The target was a DUF4352 domain-containing protein from Micrococcaceae.

Target sequence: MSDHSSAGASIIIADFVNIDAAGKVNIIGGGIQFLGFDPDTGMSAPFSLFVSVTVSIPAFDSTQAVVEVALVDTDGRPVSVPASEGPNVLHFKQQVDFRHTMAPNMQPPPMGFPGCSNVVLNFPGGLPLPTGSTYEWVVMLDGARLSSSTFFVPGIADGQ

Starting minibinder sequence: MKVRMYLTISEKILNVIIQELLNTIYDIDILNFQTDPEIDYTSADVKIHQGGEVKEFRVEVEEL

A model of the two together, with the target as the first chain:
């Protein structure tokens, strides 16, 4: 049974995120609501996006699903950034596995313990996002929207 | 419910490659993730959307 009505997602915008070999997440400078902008480069500050998707797993044969992460503007339209071959949308799709990863000698969790999958996106050069606007990271699971997170890219205030 | 064993080396290697793709390519699908722990083999299919085209690759990691 692939009942996603009990699925959920957490989204954290942070300075840095990685996932270590044991599947644990390191989040530095999380909870960003405002991305700085560098007028000399035209890029936002560097940042990372952490997405954690949690599902109830009653079925054991397949725990795979497709996570989508996309950046949209205030009208819900895909955000594009310039690239050498024309504009690229910020849209990431990844098939993930919700089965628990355990060391070989560890007791497995009881039946019904939720599955979790994590997605990390790193933007070490920032993004060329127009200033004075809000943007929204949207997370979907098998096409169904689970969650979103909004941030603002401030422009340079009028100096008067 | 089945519990996955600790990640194999081929899975760890492929995950590093996948993370680098996610960090550098903005319109990308990573699908058909498959692992065979008996031979320590892992693969995934990568679709990259550029210039109105879709380019598709398979990335494979196998123990020698």

All structures and changes in binding described here were predicted by computation, and none was measured.

The first mutant, with leucine in place of Gln19 and threonine in place of Ile30, was expected to be a far weaker binder than the start. The binder's Gln19, in the first helix, had hydrogen-bonded to the backbone of target Val120, while its Ile30, in the first strand, had paired with the backbone of target Lys93 and Gln95 and rested against Gln94. The mutant could not be placed reliably, and the two mutations' effects could not be separated.

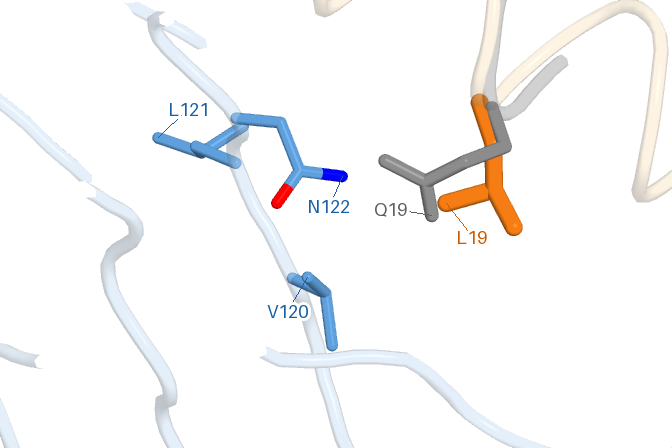
Leucine (orange) in place of Gln19 (gray), overlaid on the earlier pose, with target Val120, Leu121 and Asn122 in blue. Throughout, dashed lines are the polar contacts of just the one model drawn; the text counts only contacts that most of the models share.

Glutamate in place of Asp29 left predicted binding about unchanged, so the start remained the running best. Both side chains at this strand position lay against target Lys93. The longer glutamate also formed a salt bridge with it, to no evident benefit.

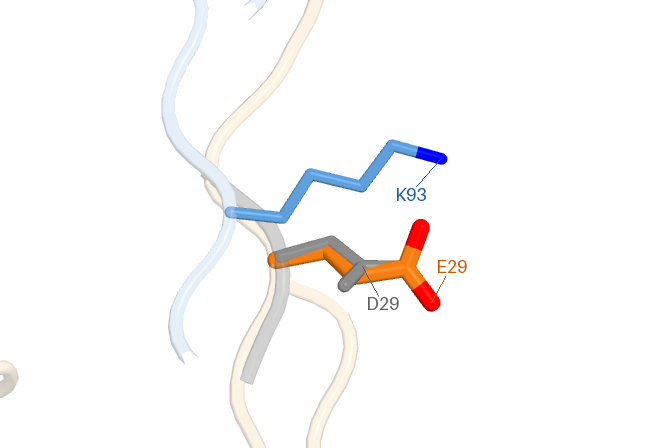
Glutamate in place of Asp29, beside target Lys93.

Phenylalanine in place of Tyr26 was predicted to destabilize the complex. The binder's loop tyrosine had nestled among target Val81, Leu90, Phe92, Phe123 and Leu127, its backbone hydrogen-bonded to that of His91. Phenylalanine lacks only the hydroxyl, which suggested that this group mattered even in a hydrophobic patch, but no dependable pose emerged to show why.

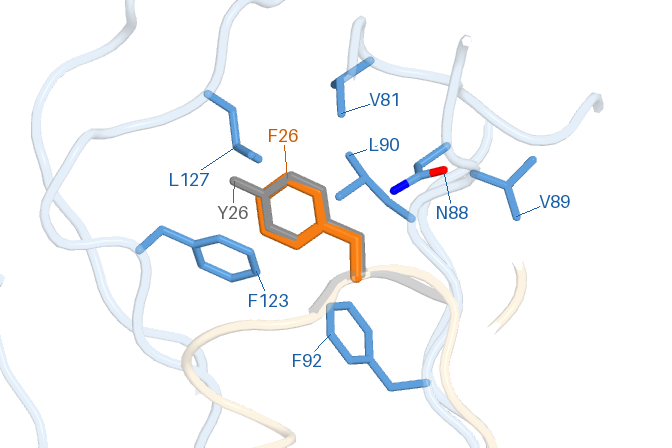
Phenylalanine in place of Tyr26, with target Val81, Leu90, Phe92, Phe123 and Leu127.

With alanine in place of Asp29, the design came out far behind in the prediction. Its position on the target became uncertain. A methyl group offers neither the reach nor the negative charge of aspartate, and either may have mattered next to target Lys93.

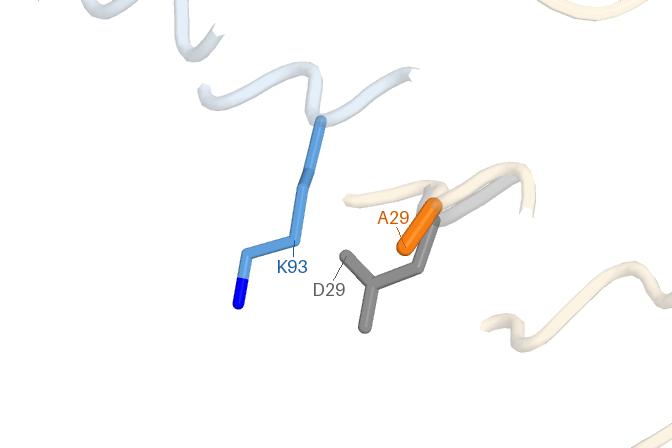
Alanine in place of Asp29, superimposed on the earlier pose near target Lys93.

Asparagine in place of Ile30 was expected to hurt binding severely, and it gave no trustworthy pose. Asparagine could in principle keep the backbone pairing with target Lys93 and Gln95, so the likelier loss was isoleucine's branched, nonpolar side chain, which favors a strand and had lain against target Gln94.

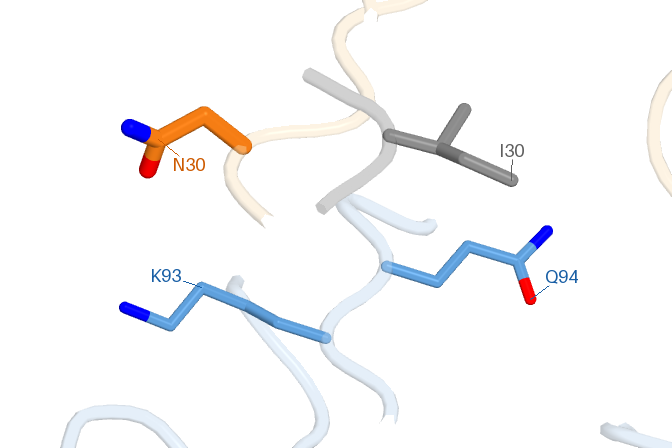
Asparagine in place of Ile30, overlaid on the earlier pose with target Lys93 and Gln94.

Valine in place of Phe33 came out ahead in the prediction and became the running best. In the loop after the binder's first strand, phenylalanine had only grazed target Gln64 and Gln95, whereas valine settled against Gln95. The smaller side chain seemed to fit more easily at the end of the paired strands.

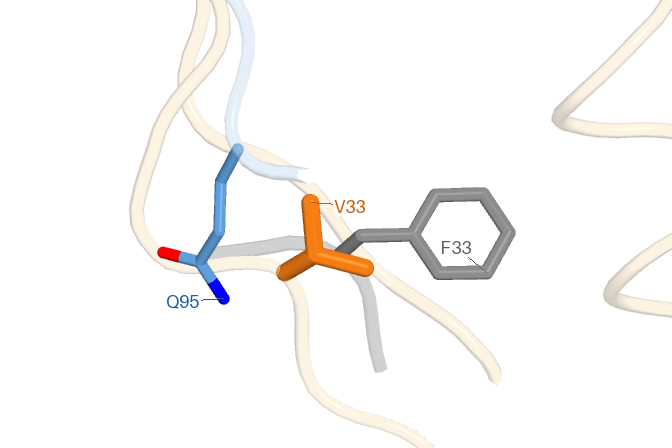
Valine in place of Phe33, next to target Gln95.

A much weaker binder was expected with glutamine in place of Leu22. From the binder's helix, leucine had pressed against target Phe92 and Leu121. The mutant had no reliable placement, plausibly because a polar amide would have to shed water to sit against these hydrophobic side chains.

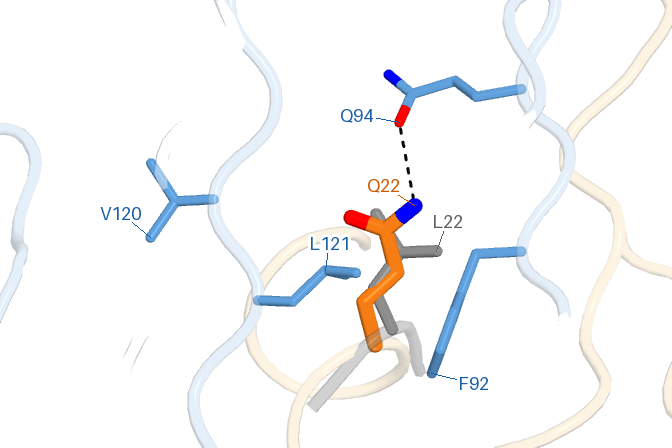
Glutamine in place of Leu22, with target Phe92, Gln94, Val120 and Leu121.

Proline in place of Asp29 was predicted to destabilize the complex greatly, leaving the pose unresolved. It removed the acidic group beside target Lys93. Proline also restricts the backbone and may have distorted the pairing made by binder Ile28 and Ile30, although alanine had shown that a large loss here needed no such restriction.

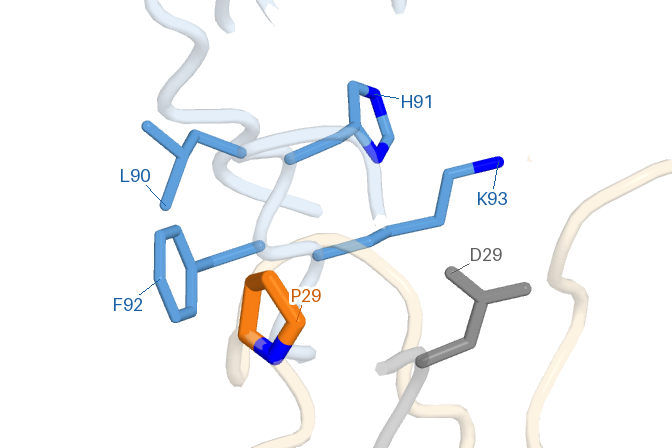
Proline in place of Asp29, laid over the earlier pose along target Leu90, His91, Phe92 and Lys93.

Arginine in place of Gln50 came out about level in the prediction and was not kept. Glutamine, in the binder's third strand, had scarcely reached target Glu85 and Asn88. Arginine formed a salt bridge with Glu85, but the cost of ordering and desolvating the pair may have offset the attraction.

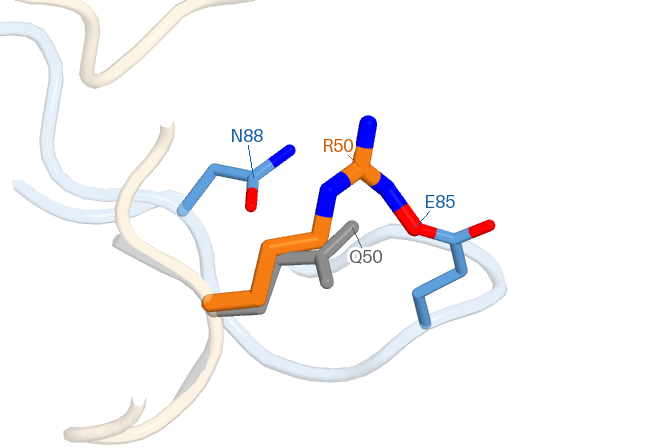
Arginine in place of Gln50, near target Glu85 and Asn88.

Tyrosine in place of Ile25 was expected to help, and it joined Val33 in the running best. This loop residue exchanged a faint contact with target Phe92 for a hydrogen bond from its backbone to target Asn88. The pose moved, bringing binder Ile18 against target Phe92, binder Leu22 against target Phe123, and binder Gln19 into a hydrogen bond with the backbone of target Asn122. Meanwhile, binder Asn23 left the side chain of Asn122, and binder Tyr26 left Phe92. The benefit may therefore have come from reseating the binder as a whole.

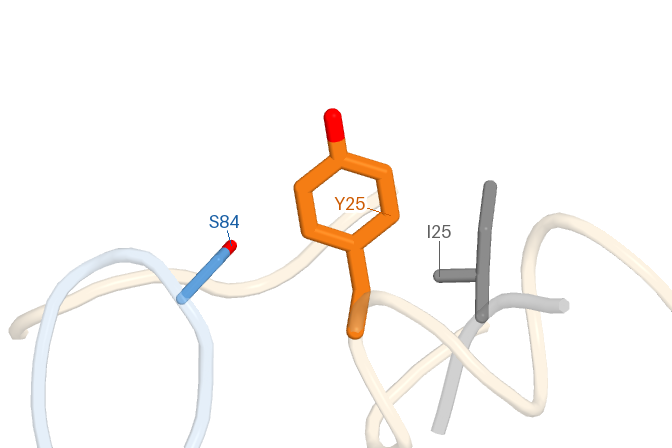
Tyrosine in place of Ile25, shown with target Ser84.

Histidine in place of Arg4 was expected neither to help nor to hurt appreciably, and the running best stood. By this stage the binder's loop arginine had no persistent partner on the target, and histidine merely brushed target Gly23, so little was gained or lost.

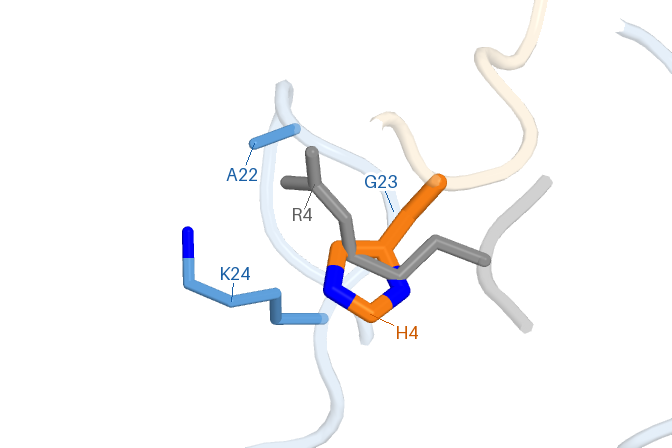
Histidine in place of Arg4, with target Ala22, Gly23 and Lys24.

A mutant combining glutamine in place of Lys12 with arginine in place of Asp29 came out behind in the prediction. Binder position 12, in the helix, lost only a marginal contact with target Ala21. The new arginine lay against target His91 and Lys93, bringing positive charges together, and in the altered pose binder Ile18 and Leu22 parted from target Phe92. Repulsion from Lys93 was a reasonable explanation, though neither mutation was tested alone.

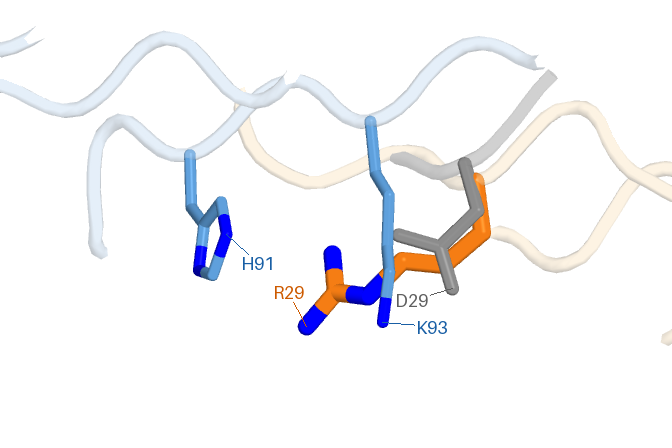
Arginine in place of Asp29, beside target His91 and Lys93.

Together, arginine in place of Val3 and lysine in place of Ile18 were predicted to stabilize the complex, and both were carried forward. Where valine had lacked a lasting contact, binder Arg3 hydrogen-bonded to the backbone of target Pro58 and leaned on Thr63. Binder Lys18 traded isoleucine's contact with target Phe92 for hydrogen bonds to Gln94 and the backbone of Gln95. Both long side chains can donate hydrogen bonds, which appeared to suit these polar sites. The binder also shifted, pairing the backbone of its Met5 with that of target Met102 while losing its bonds to the backbone of target Asn122. Neither mutation could be credited individually.

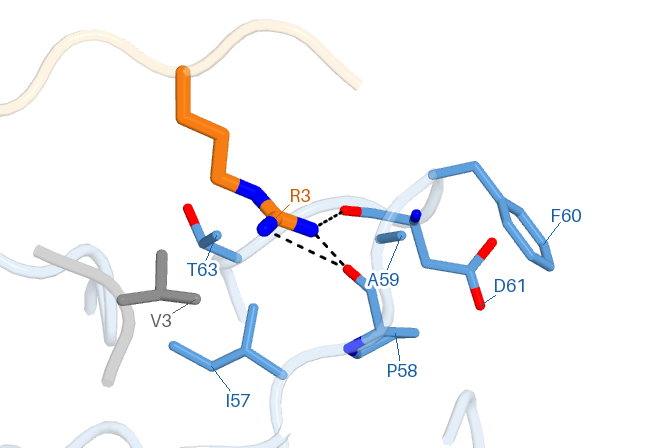
Arginine in place of Val3, with the previous binder overlaid on the new pose near target Pro58, Phe60 and Thr63.

Phenylalanine in place of Leu31 was expected to give a weaker binder than the new running best. Leucine, in the binder's first strand, had fitted against target Val66, Lys93 and Gln94, but phenylalanine only skimmed Gln95. The backbone of binder Tyr6 also lost its hydrogen bond to target Arg99. The rigid ring apparently could not follow the surface as leucine had.

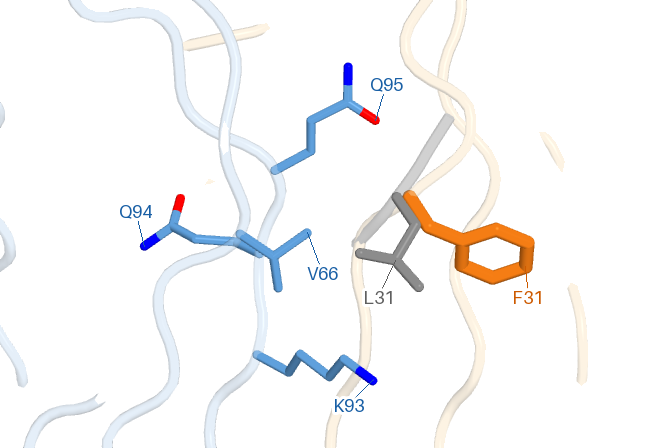
Phenylalanine in place of Leu31, with target Val66, Lys93, Gln94 and Gln95.

The prediction put tyrosine in place of Gln50 far behind. Both residues rested on target Glu85, so the local contact did not explain the drop. Farther away, binder Leu22 separated from target Leu121, binder Tyr6 lost its bond to target Arg99, and binder Glu11 approached the similarly charged target Asp97, suggesting an indirect effect.

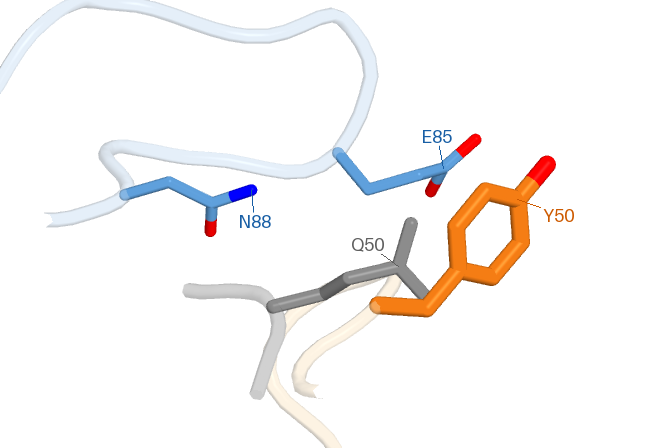
Tyrosine in place of Gln50, near target Glu85 and Asn88.

Tyrosine in place of Arg4, paired with serine in place of Lys18, was expected to hurt. In the running best, the backbone of binder Arg4 had hydrogen-bonded to target Arg99 despite their like charges, whereas tyrosine made only glancing contact with target Thr101 and Met102. Serine seemed too short to reproduce lysine's bonds to target Gln94 and Gln95. The pose changed too, drawing binder Met5 off target His100 and Met102, and either mutation could have been responsible.

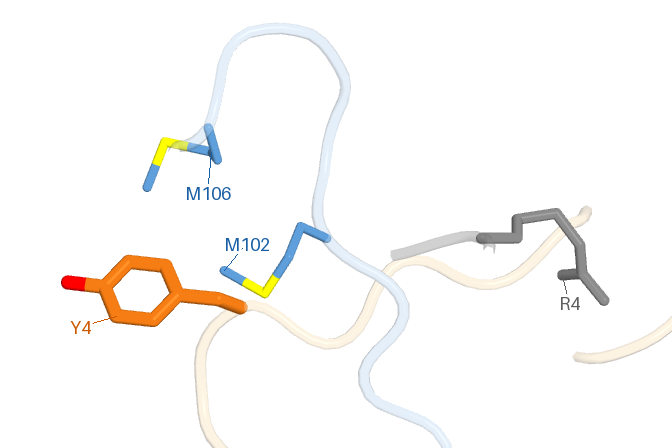
Tyrosine in place of Arg4, with the previous binder superimposed on the new pose near target Met102 and Met106.

Lysine in place of Met5 and histidine in place of Gln50 were jointly predicted to destabilize the complex. The binder's loop methionine had lain against target His100, Met102 and Pro108 and paired with the Met102 backbone, but lysine hardly engaged them. Histidine kept the contact with target Glu85. Putting a charge into methionine's packing site was a plausible cause, but the earlier sensitivity of binder position 50 meant that histidine could not be excluded.

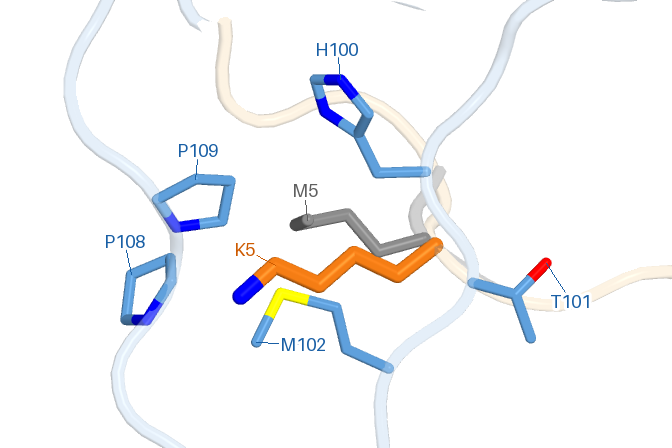
Lysine in place of Met5, with target His100, Thr101, Met102, Pro108 and Pro109.

The mutant with aspartate in place of Asn23 was expected to be a far weaker binder. This helix residue gave up its hydrogen bond to target Asn122 and lay against Pro124 instead. As the pose moved, binder Met5 lost its contact with target His100 and its backbone pairing with Met102. The two side chains are similar in size, which pointed to the added charge or the lost hydrogen-bond donor.

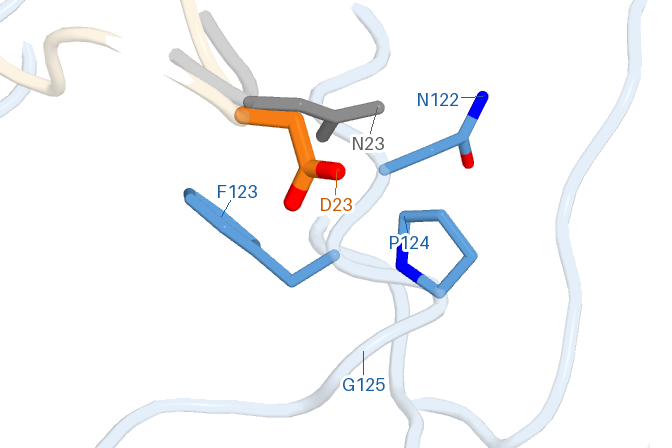
Aspartate in place of Asn23, with the previous binder laid over the new pose beside target Asn122, Phe123 and Pro124.

The best design overall carried arginine in place of Val3, lysine in place of Ile18, tyrosine in place of Ile25 and valine in place of Phe33. It came out far ahead of the start in the prediction, with a confidently modelled interface.

Final sequence: MKRRMYLTISEKILNVIKQELLNTYYDIDILNVQTDPEIDYTSADVKIHQGGEVKEFRVEVEEL

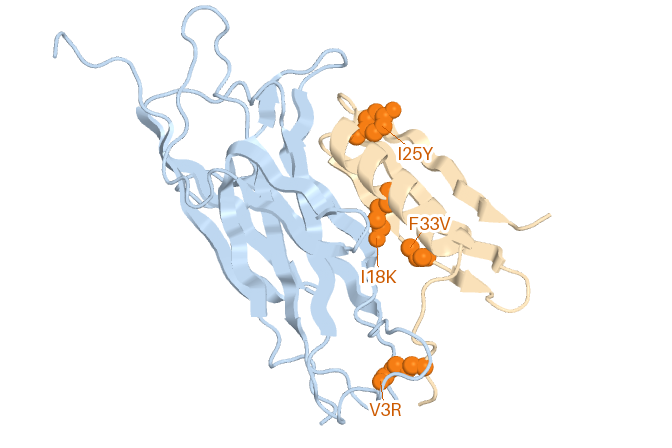
The whole final complex, with the target in pale blue, the binder in pale orange and side chains that differ from the start as orange spheres.

Overall, the predictions favored a binder that paired its backbone with the target strand from His91 to Gln95 and covered the adjoining hydrophobic surface. Binder Tyr26, Ile28 and Ile30 made that pairing. The preferred binder side chains were leucine at 22 against target Phe92 and Leu121, tyrosine at 26 among target Val81, Leu90, Phe123 and Leu127, aliphatic residues at 30 and 31, and compact valine at 33. Tyrosine was also favored at 25, perhaps indirectly.

Around this core, the predictions favored an acidic residue at binder position 29 beside target Lys93 and a neutral amide at 23 for target Asn122. Long hydrogen-bond donors at binder positions 3 and 18, methionine at 5 and glutamine at 19 were supported only by mutants with paired changes. Added salt bridges at 29 and 50 brought no clear predicted gain. The changes to avoid, according to the predictions, were polar amides at 22 or 30, aspartate at 23, loss of the hydroxyl at 26, loss of the acid at 29, and bulky aromatic rings at 31 or 50.